Editing a minibinder against immunity protein Imm1

The starting design is a 63-residue helical minibinder that cannot be placed with any certainty on its target, the immunity protein Imm1 from Paraburkholderia. Every structure and binding effect here is computed, not measured.

Starting design: SRLEEMMKSVFPYARLAESAETEEEFRELLRELLRVLREEGHSKKLAASGVEFADHLARRGRQ

Target, possibly one domain of the full protein: MHIPDTSLSPVREREQAEAVAQDERQYARAFAQGQQAALTLLHPHEARAIAGISTQYIIDDDWYPVPAYGWGLDLYMAAHGLDDPCDASRDDIESFAEKLLGTAYPDAVAVCGFIGGVADVVDRL

Predicted starting complex, target first:
């Protein structure tokens, strides 16, 4: 009798565990960066705007949006109150992300953690 | 810490969602995580960030 094997091979399990651990570290670092930015780098209105970045919600959650993951464009537009990405230069977007996250090109994990960290501080005010 | 407390719920749900057999089951697990995080007292925005992180982890594990 053959039973489907849902377990991963030892090598694959180790590789996945390492990738998860790396994502955990990246999230925690970005979260701390968001907390610091909300306290020391962002004006209160910028911090509230970043904490409130509208996230795409998973279908059927009526009012709990899922964060929209993107590079620094979403952060820059929120902080500056922009509605049109054409009003932002690439150099300004990259410089802003570098200041806040230490990289011009943050990935989804970094942006998600950063927004979470900003929101954590904003919710305590 | 609040992050550590949130992650205690996030990781188990991400693991379950990784094993979900349908997209509907996957989304139901993430919605349940959102409810759990809110019941634990996390703000809507912090809980949403945690759910998005769980989504990322689960989708990476399904690859």
């Amino acid at each position: 009798m053959h039973i489907p094997d849902t377990s991963l091979s030892p090598v694959r399990e180790r590789e996945q565990a390492e990738a998860v651990a790396q994502d955990e570290r990246q999230y925690a670092r970005a979260f701390a960066q968001g907390q610091q930015a909300a306290l020391t780098l962002l004006h209160p209105h910028e911090a509230r705007a970043i904490a409130g970045i509208s996230t795409q919600y998973i279908i059927d959650d009526d009012w709990y949006p899922v964060p929209a993951y993107g590079w620094g464009l979403d952060l820059y537009m929120a902080a500056h109150g922009l509605d049109d990405p054409c009003d932002a230069s690439r150099d300004d977007i990259e410089s802003f992300a570098e200041k806040l996250l230490g990289t011009a090109y943050p990935d989804a994990v970094a942006v998600c953690g950063f927004i979470g960290g900003v929101a954590d501080v904003v919710d305590r005010l | 810490s609040r992050l550590e407390e949130m992650m205690k719920s996030v990781f188990p749900y991400a693991r379950l969602a990784e094993s979900a057999e349908t997209e509907e089951e996957f989304r139901e697990l993430l919605r349940e995580l959102l409810r759990v995080l809110r019941e634990e007292g996390h703000s809507k925005k912090l809980a949403a960030s945690g759910v998005e992180f769980a989504d990322h982890l689960a989708r990476r594990g399904r690859q």

Each edit changes a binder residue in the running best, initially the starting design, and is judged against that design.

Trial 1. Binder Val10, in helix 1, has no contacts that can be reliably assigned. Would p.Val10Ile disrupt binding to the target? Prediction: No, it greatly enhances binding, and the edit is carried forward. The binder now adopts a defined pose, yet Ile10 makes no lasting target contact. Its extra carbon may help indirectly, through the binder's own packing.

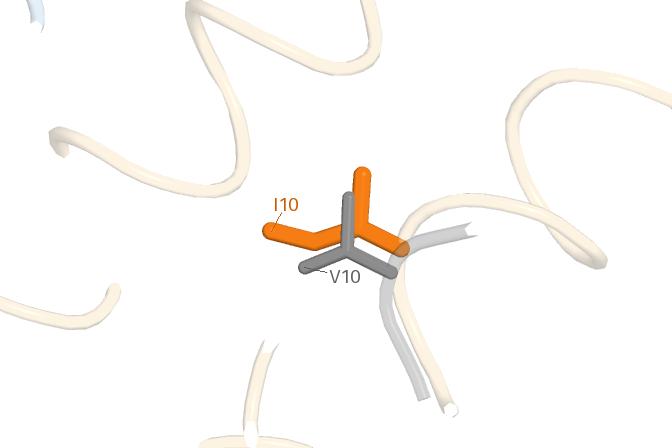
Close-up of p.Val10Ile, old side chain gray and new orange, with no target residue (blue in these close-ups) near enough to draw. These views use one predicted model apiece and draw its polar contacts as dashes; the discussion ignores those that don't recur across predictions.

Trial 2. Binder Phe11, in helix 1, rests against target Val20 and Glu24. Is p.Phe11Pro favorable or unfavorable for binding? Prediction: Strongly unfavorable, so the edit is dropped. The variant has no reliable placement, probably because proline removes the aromatic contact and strains the helix.

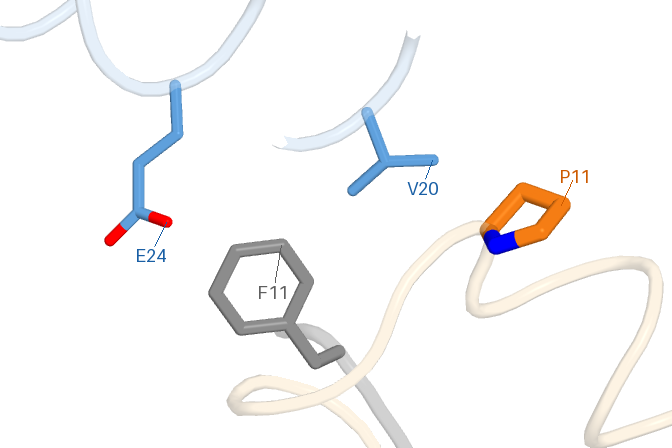
The p.Phe11Pro variant laid onto the earlier pose, with target Val20 and Glu24.

Trial 3. Binder Phe53, in helix 3, touches target Asp23, Glu24, Tyr27 and Val109. What's the binding verdict on p.Phe53Met? Prediction: Unfavorable, with much weaker binding; Phe53 stays. The pose becomes uncertain, suggesting that flexible methionine, though hydrophobic, cannot replace a broad, rigid ring here.

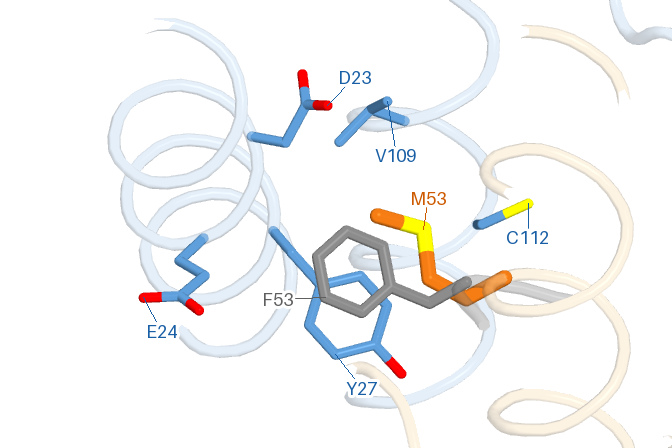
The p.Phe53Met site with target Asp23, Glu24, Tyr27, Val109 and Cys112.

Trial 4. Binder Lys45, in helix 3, lies against target Ala51. Does p.Lys45His make a better or a worse binder? Prediction: A far worse binder, so Lys45 remains. No dependable pose emerges. Histidine is shorter and mostly uncharged, so lysine's reach or charge may matter.

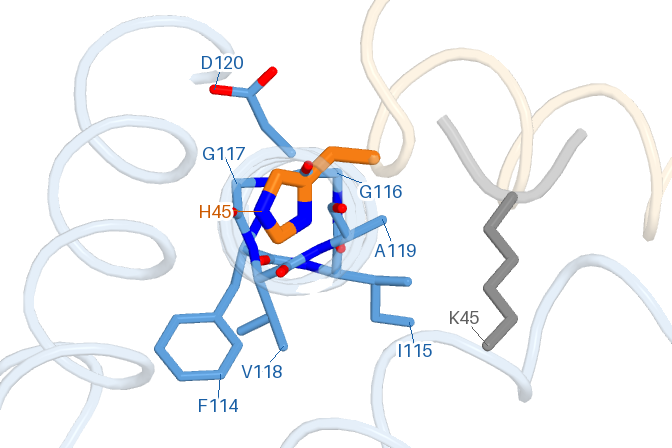
The p.Lys45His variant laid onto the earlier pose, with target Phe114 through Asp120.

Trial 5. Binder Arg59, in helix 3, has no consistent contact with the target. Does p.Arg59Leu leave binding unchanged? Prediction: No, binding goes down sharply, and the edit is discarded. The binder can no longer be placed reliably, which direct contacts do not explain.

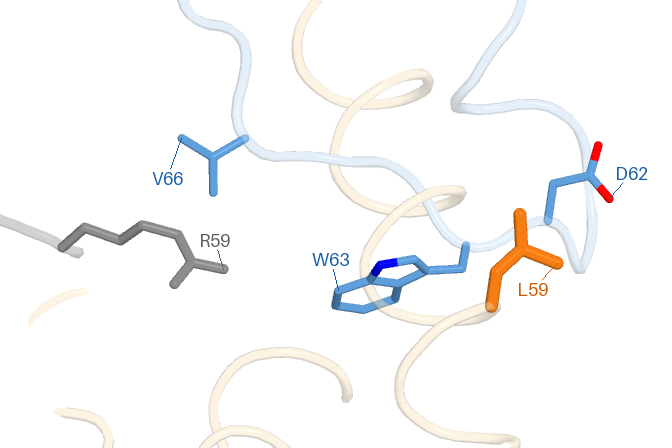
The p.Arg59Leu variant laid onto the earlier pose, with target Asp62, Trp63 and Val66.

Trial 6. The same binder Arg59, without a regular target partner, can also be reversed in charge. Would p.Arg59Glu disrupt binding? Prediction: Yes, binding is severely disrupted, so Arg59 stays. The pose is again uncertain. Both replacements remove a positive charge, which might stabilize the binder or attract this acidic target from a distance.

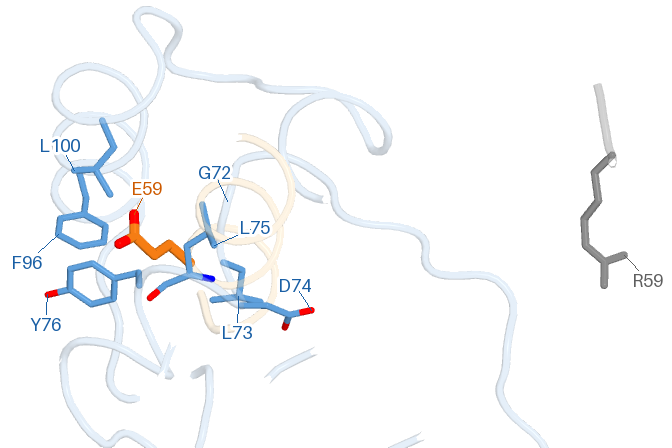
The p.Arg59Glu variant laid onto the earlier pose, with target Gly72 through Tyr76, Phe96 and Leu100.

Trial 7. Binder Leu34, in helix 2, contacts target Ile58. Is p.Leu34Phe favorable or unfavorable for binding? Prediction: Strongly favorable; the running best becomes p.Val10Ile + p.Leu34Phe. Phe34 keeps the contact with target Ile58 and also reaches Trp63. The larger ring plausibly covers this hydrophobic patch more fully.

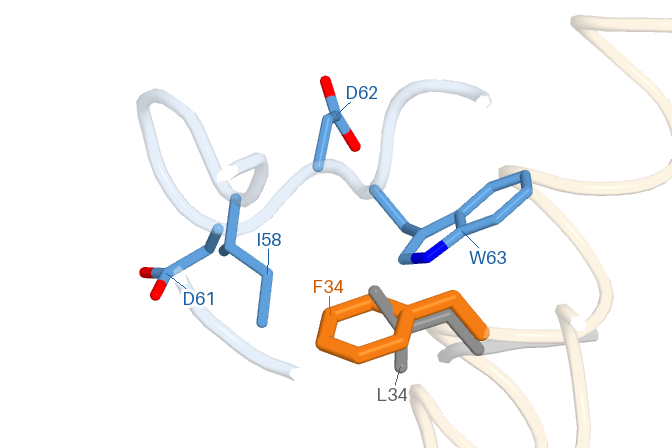
The p.Leu34Phe site with target Ile58, Asp61, Asp62 and Trp63.

Trial 8. Binder Arg60, in helix 3, leans on target Ala19 and forms a salt bridge with target Asp23. What's the binding verdict on p.Arg60Leu? Prediction: Unfavorable, with far weaker binding; Arg60 is retained. Leu60 only grazes target Asp23. The likely cause is that leucine has neither the charge to pair with the acid nor arginine's reach.

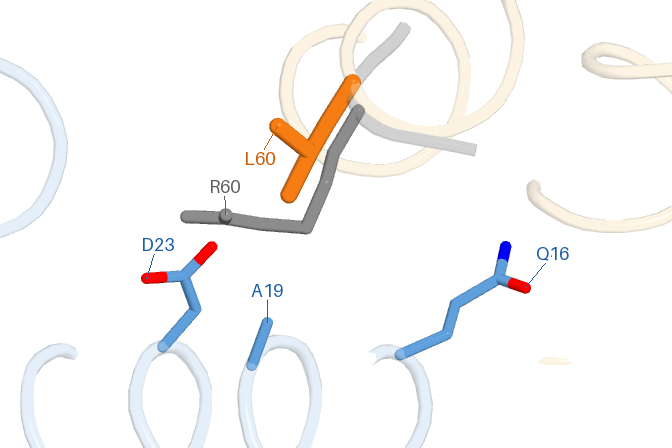
The p.Arg60Leu site with target Gln16, Ala19 and Asp23.

Trial 9. Binder His42 sits in a loop and makes no sustained target contact. Does p.His42Phe give a better or a worse binder? Prediction: A better binder, and the edit joins the running best. Phe42 also stays off the target. Elsewhere, binder Met6 now meets target Tyr27 and binder Leu57 meets target Asp23, while binder Arg2 loses its salt bridge to target Asp120. The new ring may alter how the helices settle.

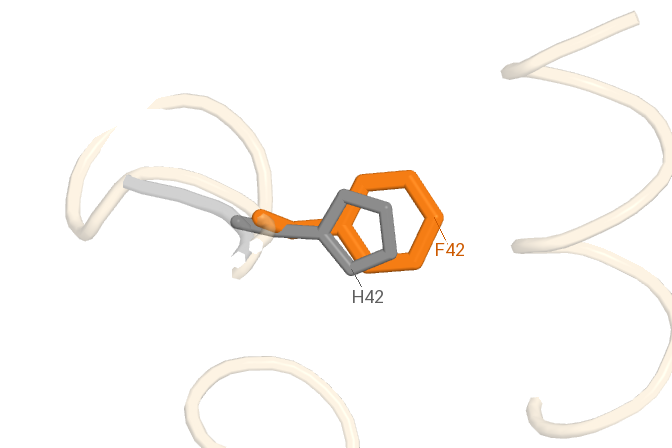
The p.His42Phe site, with no target residue near enough to draw.

Trial 10. Binder Ala48, in helix 3, sits against target Ser54 and Thr55. Does p.Ala48Val leave binding unchanged? Prediction: No, binding falls steeply, so Ala48 stays. Val48 retains only the contact with target Ser54. Its branched side chain is probably too bulky here, and valine also suits helices less well than alanine.

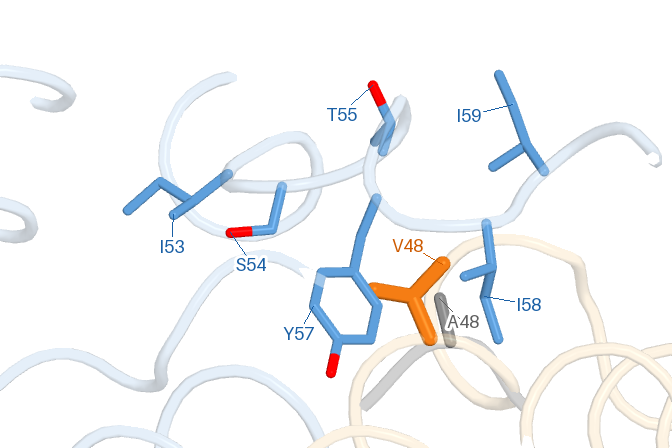
The p.Ala48Val site with target residues including Ser54, Thr55, Tyr57 and Ile58.

Trial 11. Binder Leu46, in helix 3, nestles against target Phe31 and Gly116. Would p.Leu46Tyr disrupt binding? Prediction: Yes, binding is badly disrupted, and the edit is dropped. Tyr46 still touches target Phe31 but trades Gly116 for Asp120. The longer, polar-tipped side chain seems not to fit the space leucine occupies over the glycine.

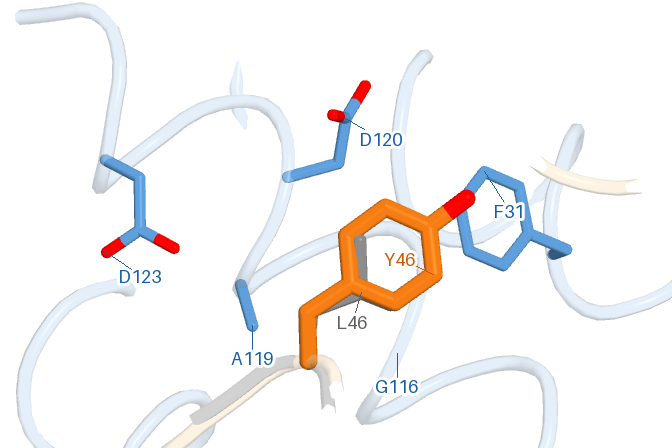
The p.Leu46Tyr site with target Phe31, Gly116, Ala119, Asp120 and Asp123.

Trial 12. Binder Arg27, in helix 2, lies against target Trp63. Is p.Arg27Glu favorable or unfavorable for binding? Prediction: Neither; it looks neutral, and the running best stands. Glu27 touches target Pro65 instead. Binder Phe34 and Lys45 gain contacts, while binder Ser43 and Ala48 lose some packing and binder Ser49 loses its hydrogen bond to the backbone of target Gly116. These shifts may cancel out.

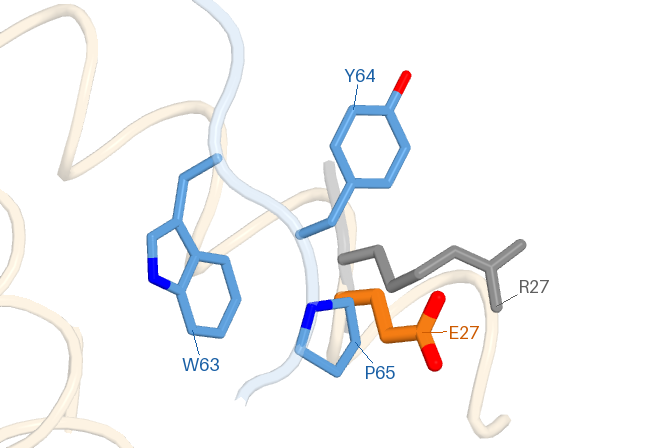
The p.Arg27Glu site with target Trp63, Tyr64 and Pro65.

Trial 13. Binder Gly50, in helix 3, just brushes target Tyr27. What's the binding verdict on p.Gly50Phe? Prediction: Unfavorable, with much weaker binding; Gly50 remains. Phe50 presses on target Tyr27, but binder Met6 loses that residue and binder Ser43 loses its packing against target Asp123. The added ring probably crowds its neighbors.

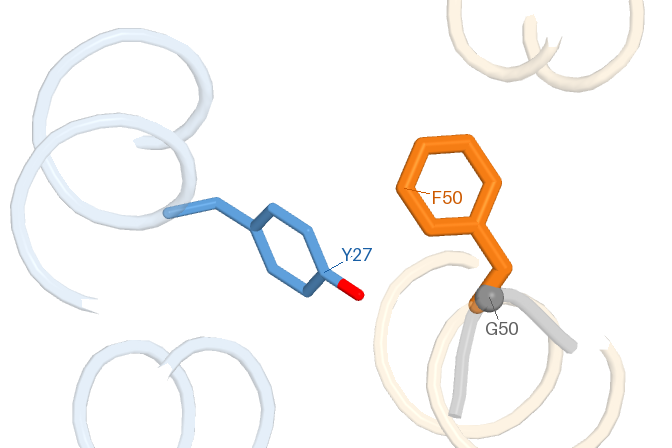
The p.Gly50Phe site with target Tyr27.

Trial 14. Binder Met7, in helix 1, touches target Tyr27. Does p.Met7Leu make a better or a worse binder? Prediction: Neither; it stays comparable, and the edit is not kept. Leu7 meets target Glu24 instead, and binder Ser43 loses its packing against target Asp123. One medium-sized hydrophobic residue apparently substitutes for the other.

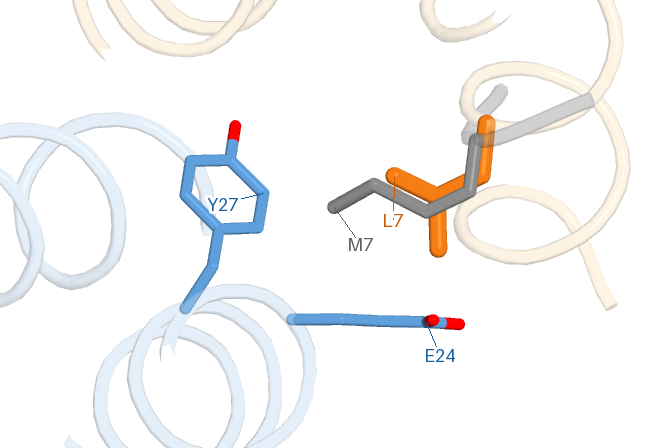
The p.Met7Leu site with target Glu24 and Tyr27.

Trial 15. Binder Val36, in helix 2, has no persistent target contact. Does p.Val36Thr leave binding unchanged? Prediction: Yes, essentially unchanged, and Val36 stays. Thr36 is likewise off the interface, and its similar shape may explain the tolerance, although binder Ser43 and Arg60 lose packing against target Asp123 and Ala19, respectively.

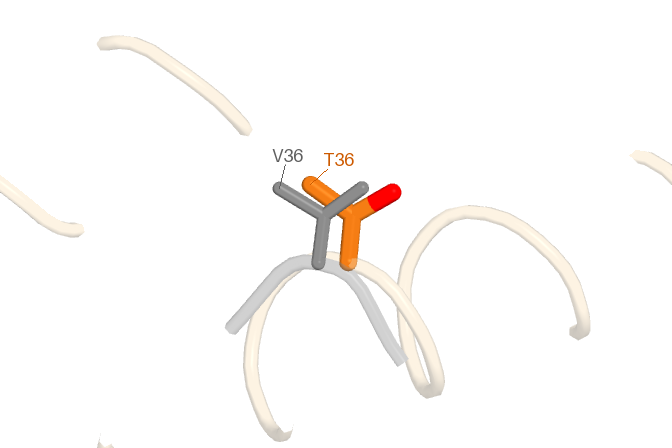
The p.Val36Thr site, with no target residue near enough to draw.

Trial 16. Binder Arg59 still lacks a regular target partner in the running best. Would p.Arg59Asn disrupt binding? Prediction: Yes, binding is weakened, and the edit is discarded. Asn59 finds no partner either. Binder Arg2 regains its salt bridge to target Asp120 and binder Lys45 reaches target Ala119, while binder Ala48 loses target Thr55. These shifts give no clear explanation, but lost positive charge could account for all three replacements.

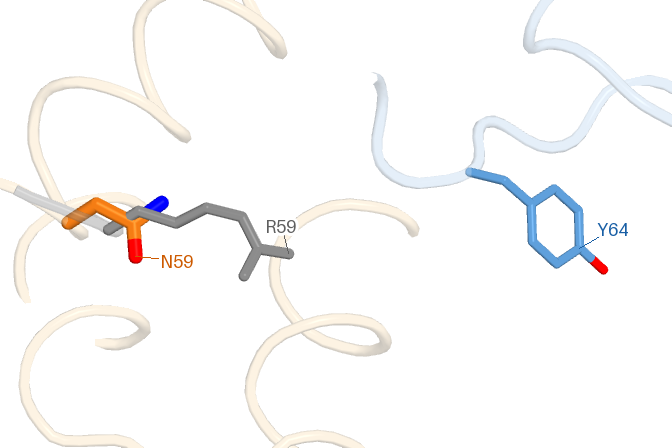
The p.Arg59Asn site with target Tyr64.

Trial 17. Binder Leu57, in helix 3, rests on target Asp23. Is p.Leu57Phe favorable or unfavorable for binding? Prediction: Unfavorable, so Leu57 is retained. Phe57 touches target Val20 as well as Asp23, but binder His56 shifts from target Val109 to Ala108, and binder Arg60 loses target Ala19. The extra bulk may displace this end of the helix.

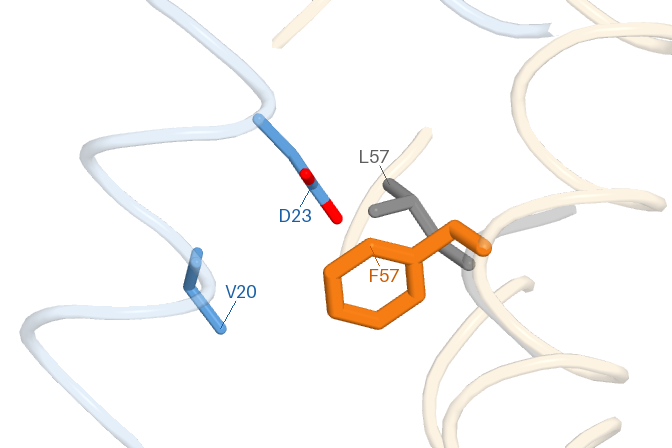
The p.Leu57Phe site with target Val20 and Asp23.

The best design overall is p.Val10Ile + p.Leu34Phe + p.His42Phe. It is predicted to bind far better than the starting design, with a confidently modelled interface.

Final design: SRLEEMMKSIFPYARLAESAETEEEFRELLRELFRVLREEGFSKKLAASGVEFADHLARRGRQ

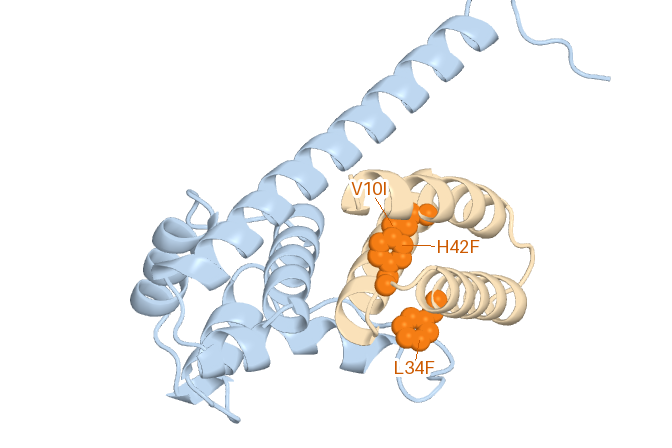
The whole final complex, target pale blue and binder pale orange, with side chains that differ from the start as orange spheres.

Against Imm1, the predictions favor an interface carried mainly by binder helix 3. They prefer aromatic Phe53 against target Asp23, Tyr27 and Val109, positive Arg60 paired with target Asp23, and long Lys45 along target Ala51, Gly52 and Thr55. Leucine suits binder position 46, over target Phe31 and Gly116, and position 57, beside target Asp23, while binder positions 48 and 50 do best small. Modelled hydrogen bonds, from positions left unedited, link binder Ser43 to target Asp123, binder Glu52 to target Ser54, and binder Ser49 to target Tyr27 and the backbone of Cys112 and Gly116.

On the other helices, the predictions favor aromatic rings: binder Phe11 against target Val20 and Glu24, and binder Phe34 against target Ile58, although its contact with target Trp63 is absent from the final model. Hydrophobic binder Leu3, Met6 and Met7 gather around target Tyr27. Binder Ile10, Phe42 and Arg59 are favored despite lacking steady contacts, whereas positions 7, 27 and 36 tolerate the edits tried.

The predictions argue against adding bulk at binder positions 46, 48, 50 and 57, giving up the positive side chains at 45, 59 and 60, removing the ring at 53, or placing proline at 11.